# Fitting a nanobody to the helices of PRC1

A largely helical protein surface poses an awkward chemical problem. Its backbone hydrogen bonds are mostly spoken for, so a binder has to work with the side chains, covering aromatic and aliphatic groups without stranding the polar ones among them. Here the surface belongs to protein regulator of cytokinesis 1 (PRC1) from the gray squirrel, Sciurus carolinensis, and the binder is a 121-residue nanobody.

The target segment: MKKVIEAIRVELARYWNQCFYSQEQRQVFAPYYAEDYTENLLQLHDAEIVWLRNYYEVHKELFEGVQKWEESWRLFLEFERKASDPSRFTNQGGNLLKEEKQ

The starting nanobody: QVQLVETGGGSVQAGDSLTLSCAASERLTDDVYLGWYRQVPGKEREPVAALRSRGGYTNYADSVEGRFTISRDNAKNTMYLRMSSLKPEDTAVYYCAAIVLDLDTPPKSYWGQGTQVTVSS

Here is the predicted structure of the unmutated complex.
């Protein structure tokens, strides 16, 4: 029962990412953090993943399109964050040049 | 419930410019994904331009980069697509779209009804 629930948790996390869930929104499903691997816990996880898959299918067209561009923006945001990091003034230039070419 | 309404479509000649507008029925949050898609009859809707409002980051399809510009006027709750150097290949129905973040509910997609752009050679 534990292995099945943990497999559903991996899948939930994948769909939450694809549906742009915040950490606060993920925490609404409190059973995700439970460690009492009961049949009731399995039923809650089964219901949640079924609902979330259907939710993704309804919104798939826009979510997929933005997901492709999100990856590009995430790399750019990390590059911007490194560039504004005070430790940048300690002369750490090589990586920044390679990331800029993306 | 957010409604998106496109305006500014029409018929123009190759080389002309045209600006599309997308008005939202409600003020959107500070963190949204905004985009323009287009569809030629008989084909799937394809992405044209996108804007992440938080950070101001943009992306464009290769076929329109350098010619089209996406922007947002938060005061008017409106998104724009400025299209210049239009080509007959840009003829399509153009849709605005949004994903609104920073809500208590799961993020959700919104689509406008579309506006026709026709570019004659």
């Amino acid at each position: 029962m534990k292995k099945v629930i943990e497999a559903i948790r991996v899948e939930l996390a994948r769909y939450w990412n694809q549906c742009f869930y915040s950490q606060e929104q993920r925490q609404v499903f409190a059973p995700y953090y439970a460690e009492d691997y009961t049949e009731n816990l399995l039923q809650l996880h089964d219901a949640e993943i079924v609902w979330l898959r259907n939710y993704y299918e309804v919104h798939k067209e826009l979510f997929e399109g933005v997901q492709k561009w999100e990856e590009s923006w995430r790399l750019f945001l990390e590059f911007e964050r490194k560039a504004s990091d005070p430790s940048r003034f300690t002369n750490q230039g090589g990586n920044l040049l390679k990331e800029e070419k993306q | 419930q957010v409604q998106l309404v496109e305006t500014g479509g029409g018929s123009v000649q190759a080389g002309d410019s045209l600006t599309l507008s997308c008005a939202a029925s409600e003020r959107l949050t500070d963190d949204v994904y905004l985009g323009w898609y287009r569809q030629v009859p008989g084909k799937e809707r394809e992405p044209v331009a996108a804007l992440r409002s938080r950070g101001g980051y943009t992306n464009y399809a290769d076929s329109v980069e350098g010619r089209f510009t996406i922007s947002r006027d938060n005061a008017k709750n409106t998104m724009y697509l400025r299209m210049s150097s239009l080509k007959p290949e840009d003829t399509a129905v153009y849709y605005c779209a949004a994903i609104v973040l920073d809500l208590d509910t799961p993020p959700k997609s919104y689509w406008g009804q579309g506006t026709q752009v026709t570019v004659s050679s």

All structures and binding effects here are computed predictions, and none is an experimental finding. Numbering runs sequentially along each chain, without an antibody scheme. Every mutation is in the binder, and each candidate is built on and compared with the reference, the best design so far.

1. L101F changes a CDR3 leucine that only grazes target F20. The modeled complex suggests that it loosens binding, so the reference stays. The new ring does pack against F20, and binder D102 gains a backbone hydrogen bond to target Q25. However, binder Y33 loses its packing on target F20 and E70, and binder R45 its packing on target E61. The larger side chain seems to gain its contact at the expense of others.

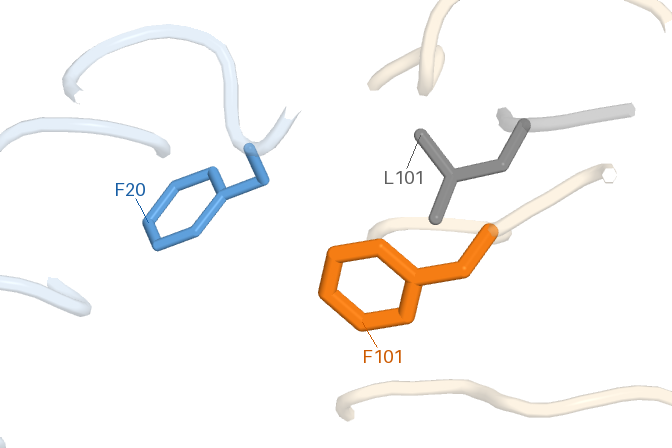
L101F beside target F20, with the old side chain in gray, the new one in orange and the target in blue. Dashes in these pictures mark polar contacts in a single prediction; a bond that most other predictions lack is treated as absent in the text.

2. I99L+P106R+S109A alters CDR3. I99 sits against target F20, L62, F63 and V66. P106 packs on target Y21 and Y55, with a backbone hydrogen bond to Y55, while S109 hydrogen-bonds to target H59 and packs on H59 and L62. The combination is predicted to bind far more tightly and becomes the reference. L99 keeps the same hydrophobic partners, R106 lies against target Y21 and W51, and A109 retains the packing while its backbone now bonds to Y55. Binder Y37, R45 and L101 gain backbone-mediated hydrogen bonds to target L62, E61 and Q25, respectively, though a few other contacts lapse. Arginine's long, flat-tipped side chain suits aromatic neighbors, but no single mutation can take the credit.

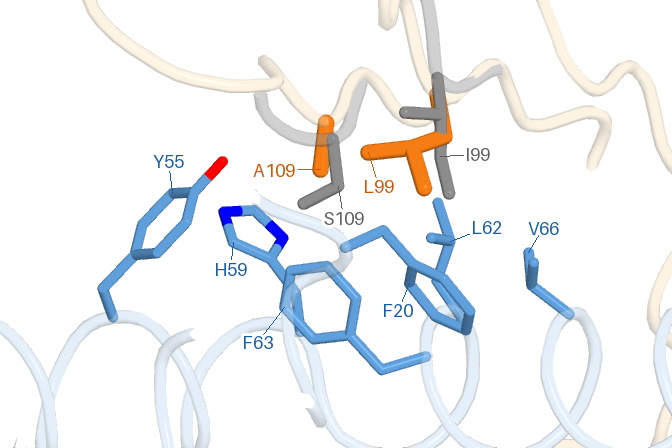
I99L and S109A among target F20, Y55, H59, L62, F63 and V66, with the old binder laid onto the new pose.

3. A97L enlarges an alanine at the base of CDR3 that now only brushes target L62. It makes predicted binding much weaker and is dropped. The leucine packs on L62, but binder Y37 loses both its packing and its hydrogen bond there, bonding to the backbone of target E61 instead. There is probably too little room for leucine and Y37 to share L62.

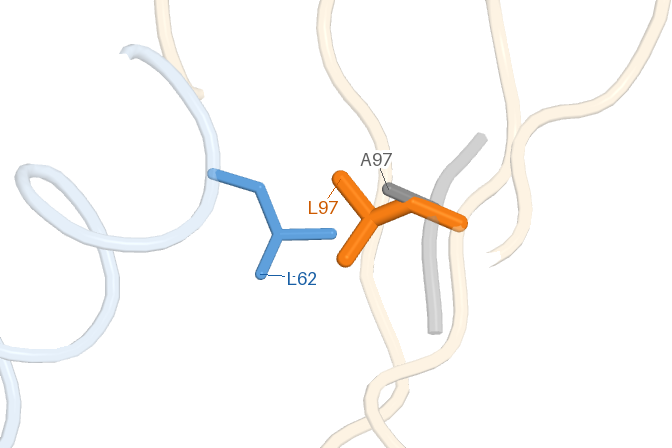
A97L next to target L62.

4. A97S adds a hydroxyl to that same alanine at the edge of target L62. This mutation is expected to leave affinity intact, and the reference keeps alanine. Serine makes the same glancing contact, which suggests that a little polarity is acceptable if the side chain stays small.

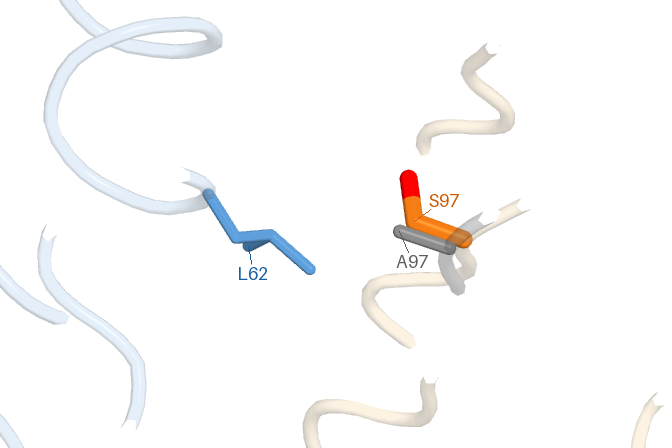
A97S next to target L62.

5. A97E replaces the alanine beside target L62 with an acid. The mutation severely compromises predicted affinity and is discarded. No reliable pose emerges, so there are no new contacts to read. Glutamate would bring both bulk and charge against a hydrophobic residue, and alongside leucine and serine, it points to a position that needs to stay small.

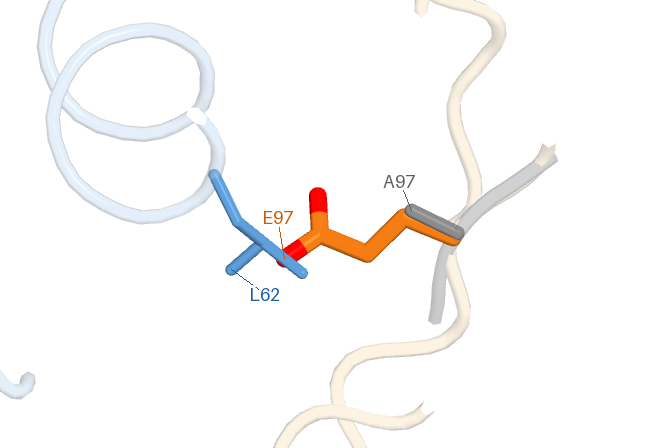
A97E near target L62, with the variant laid onto the earlier design's pose.

6. R52L+N59Q+R106W spans two loops. In CDR2, R52 forms a salt bridge with target E70, and N59 packs on target W69 and L97. In CDR3, R106 rests on target Y21 and W51. The modeling suggests that the set greatly loosens binding, and it is not kept. The complex cannot be placed with confidence. Leucine cannot replace the salt bridge, and tryptophan may be too bulky for the arginine's place, but the responsible mutation is unknown.

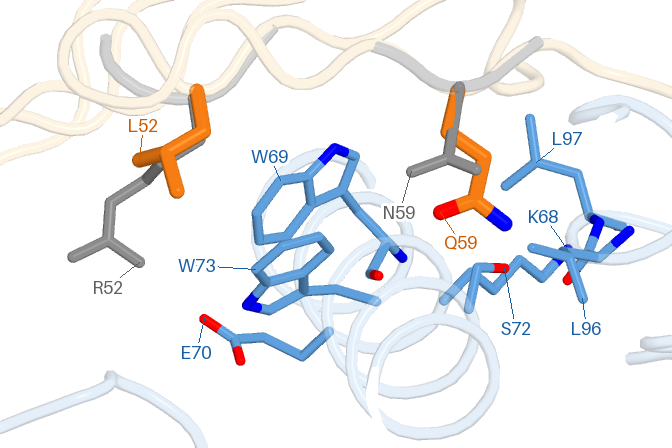
N59Q and R52L near target W69, E70, S72 and W73, with the variant laid onto the earlier design's pose.

7. L103G removes the side chain from a CDR3 residue whose backbone hydrogen-bonds to target Q25. This candidate is flagged as probably tighter in the model and becomes the reference. The Q25 bond survives, binder T105 now packs on target V28, and binder N59 gains a hydrogen bond to target S72. The leucine side chain had no evident job at the interface, and shedding it may let the loop settle better.

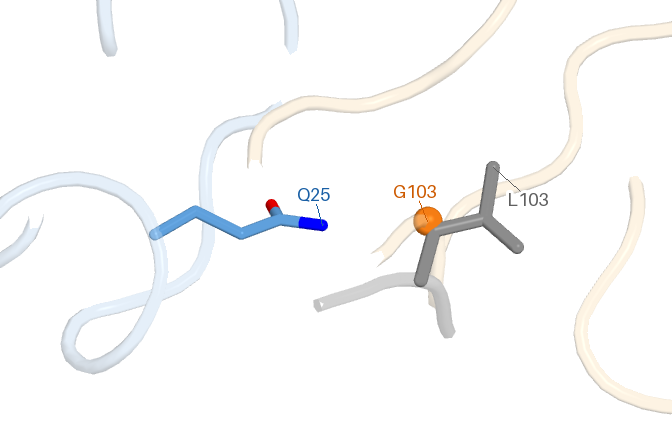
L103G beside target Q25, with the old binder laid onto the new pose.

8. G55F+D102I+Y110G changes residues with little direct involvement. G55 in CDR2 has no lasting target contact, while D102 and Y110 in CDR3 skim target Q25 and L62, respectively. Together they make computed binding far weaker, and the reference stands. Neither F55 nor I102 finds a steady partner, and G110 remains marginal. Binder L99 loses its packing on target L62, and the backbone hydrogen bonds from binder R45 and G103 disappear, although binder D104 picks one up to Q25. The replaced residues may help hold the loops in shape, but their effects cannot be separated.

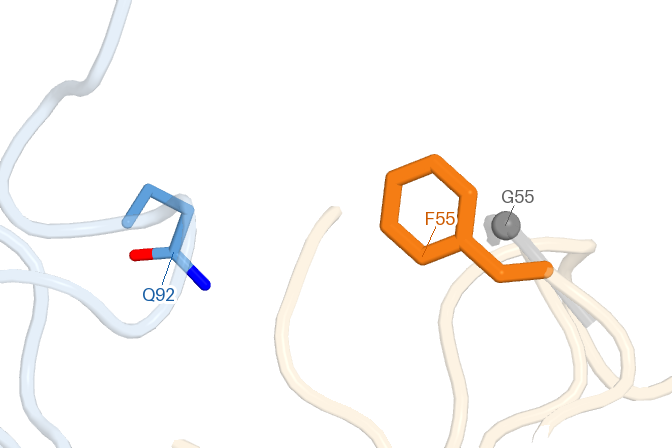
G55F with target Q92.

9. P107S replaces a CDR3 proline that packs on target Y21 and Q25 and makes a backbone hydrogen bond to target Y55. It is expected to lower affinity and is not carried forward. The pose shifts, leaving serine in only faint contact with target W51 and Y55. Binder R106 gains a salt bridge to target E48, among other new polar contacts, but binder L99 leaves target L62, and binder L101 and G103 lose their bonds to Q25. Proline probably supplies both a packing surface and a stiff backbone that positions its neighbors.

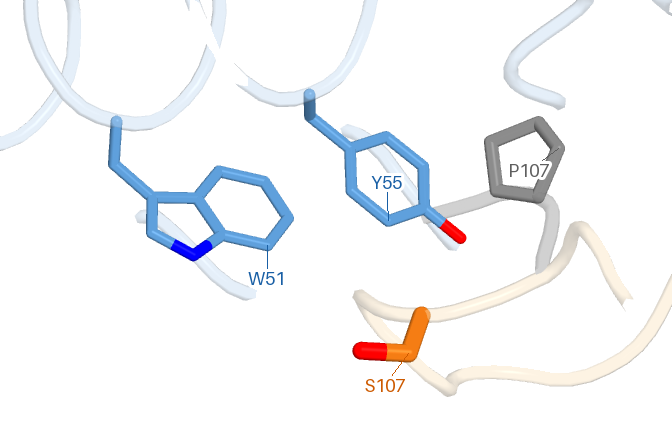
P107S near target W51 and Y55, with the old binder laid onto the new pose.

10. Y33G+T58V+L101D touches every CDR. Y33 packs on target V66, E70 and W73 and hydrogen-bonds to E70, while the backbones of T58 and L101 bond to target W73 and Q25, respectively. These mutations sharply reduce predicted affinity and are dropped. None of the replacements holds a steady contact. The pose moves, binder L99 loses target L62 and V66, and binder N59 loses its bond to target S72. Removing the tyrosine ring is a plausible cause, though it is not tested alone.

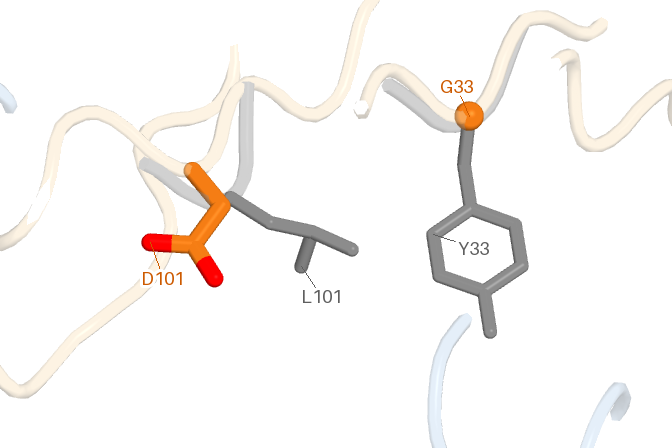
Y33G and L101D, with the old binder laid onto the new pose and no target residue close enough to draw.

11. G55A adds a methyl group to the CDR2 glycine that has no stable target partner. The modeled complex suggests no change in binding, so glycine stays. Alanine makes no steady contact either, and the loop appears to accommodate it.

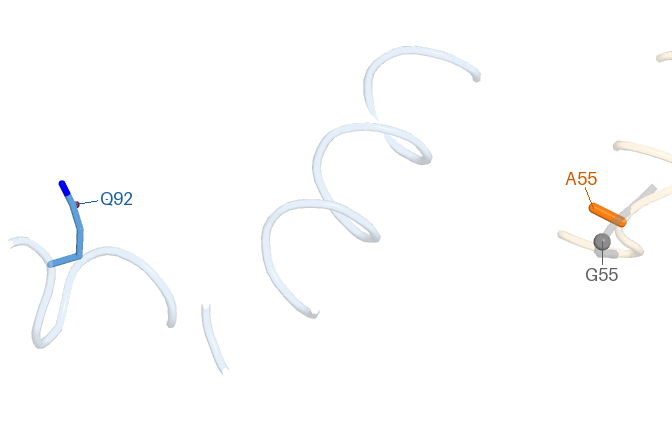
G55A with target Q92.

12. Y57F removes the hydroxyl from a CDR2 tyrosine lying on target W73 and L77. Predicted binding is probably indistinguishable from that of the reference, which is retained. Phenylalanine keeps both contacts and adds target F76. The hydroxyl seems dispensable, and the extra packing brings no clear benefit.

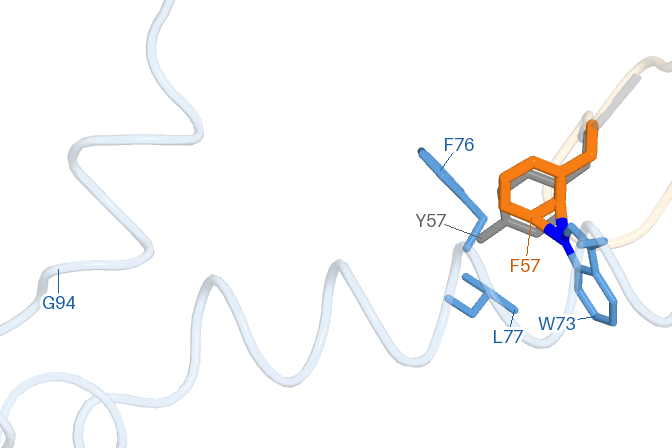
Y57F among target W73, F76, L77 and G94.

13. L51G+Y57F+G103P combines that swap, at the tyrosine on target W73 and L77, with changes to L51 in CDR2, which has no steady target contact, and G103, whose backbone bonds to target Q25. The set makes computed binding no different and is not adopted. F57 now packs on target W69, S72, W73 and F76, with a backbone bond to W69, and G51 grazes W69. Other hydrogen bonds appear, while binder T105 loses target V28, so gains and losses may cancel. P103 keeps the Q25 bond, which hints that glycine's flexibility is not essential there.

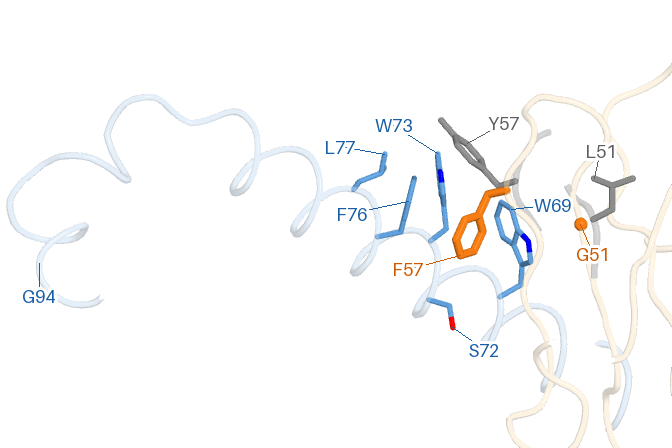
Y57F and L51G near target W69, S72, W73, F76 and L77.

14. T105P changes the CDR3 threonine that rests on target V28. It is expected to preserve affinity, and the reference is unchanged. Proline packs on V28 too, and binder L101 gains contact with target F20. Either compact side chain appears sufficient to cover the valine.

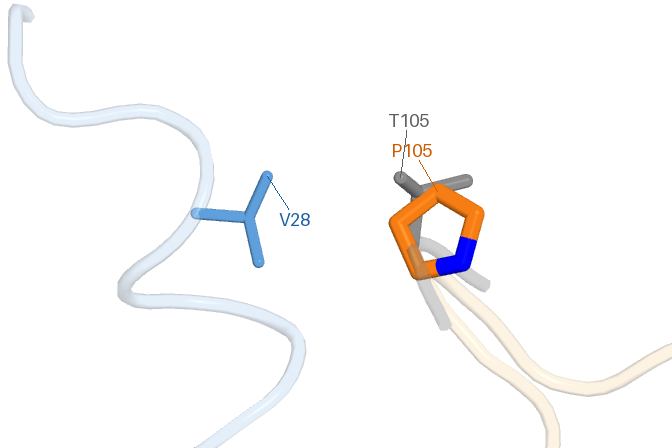
T105P against target V28.

15. Y57S removes the CDR2 ring that covers target W73 and L77. The mutation spares predicted affinity, and tyrosine stays. Serine still touches W73 but no longer reaches L77. Together with Y57F, this suggests that aromatic packing from this position contributes little.

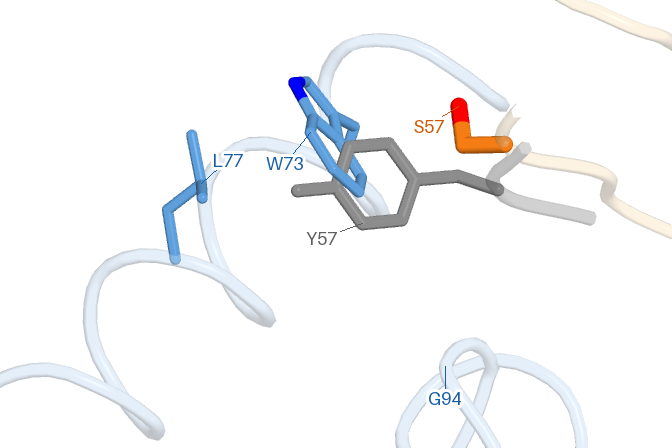
Y57S near target W73, L77 and G94.

16. G55D puts a charge on the CDR2 glycine that makes no steady contact with the target. The model suggests that binding is unchanged, and the reference holds. Like alanine, aspartate finds no lasting partner, as would be expected for a position outside the working interface.

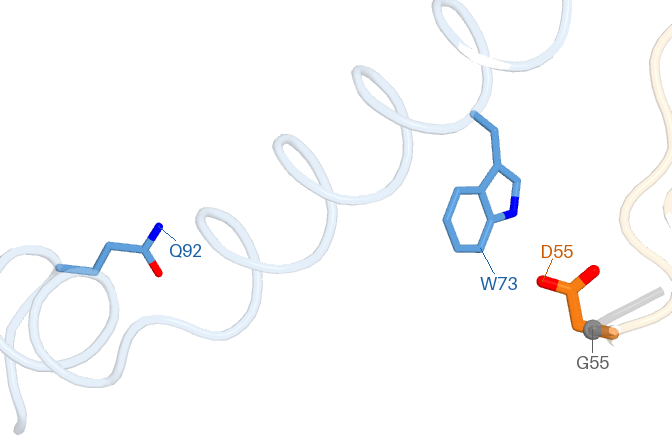
G55D with target W73 and Q92.

The best design overall is candidate 7, which carries I99L+P106R+S109A+L103G. It is predicted to bind far more tightly than the starting nanobody, and its interface is modeled with confidence.

Its sequence: QVQLVETGGGSVQAGDSLTLSCAASERLTDDVYLGWYRQVPGKEREPVAALRSRGGYTNYADSVEGRFTISRDNAKNTMYLRMSSLKPEDTAVYYCAALVLDGDTRPKAYWGQGTQVTVSS

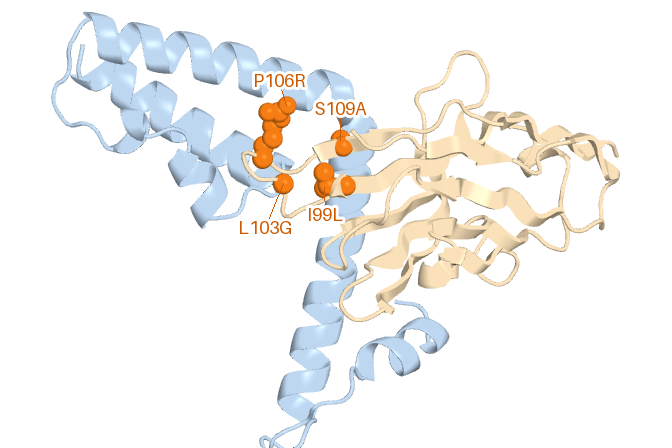
The whole final complex, with the target in pale blue, the binder in pale orange and the side chains that differ from the start as orange spheres.

So what does this target want? The predictions favor a hydrophobic center, with an aliphatic side chain at binder position 99 against target F20, L62, F63 and V66, and framework Y37 and W111 also covering L62. Next to these, binder position 97 should stay as small as alanine or serine. Along CDR3, the favored arrangement has R106 on target Y21, W51 and Y55, proline at 107 and a small residue at 109 against target H59, though only the proline is tested alone. Target Q25 is met by the binder's backbone at 101 and 103, where leucine is preferred to phenylalanine at 101 and glycine to leucine at 103.

The best model also pairs binder R45 with target E61, sets binder Y33 and R52 against target E70 and W73, and bonds binder N59 to target S72. These are worth keeping, although their individual value is untested. Binder positions 55, 57 and 105 tolerate the single mutations tried, without predicted gain. The predictions argue against bulk or an acid at 97, against serine in place of P107, and against new contacts that come at the cost of the packing around target L62.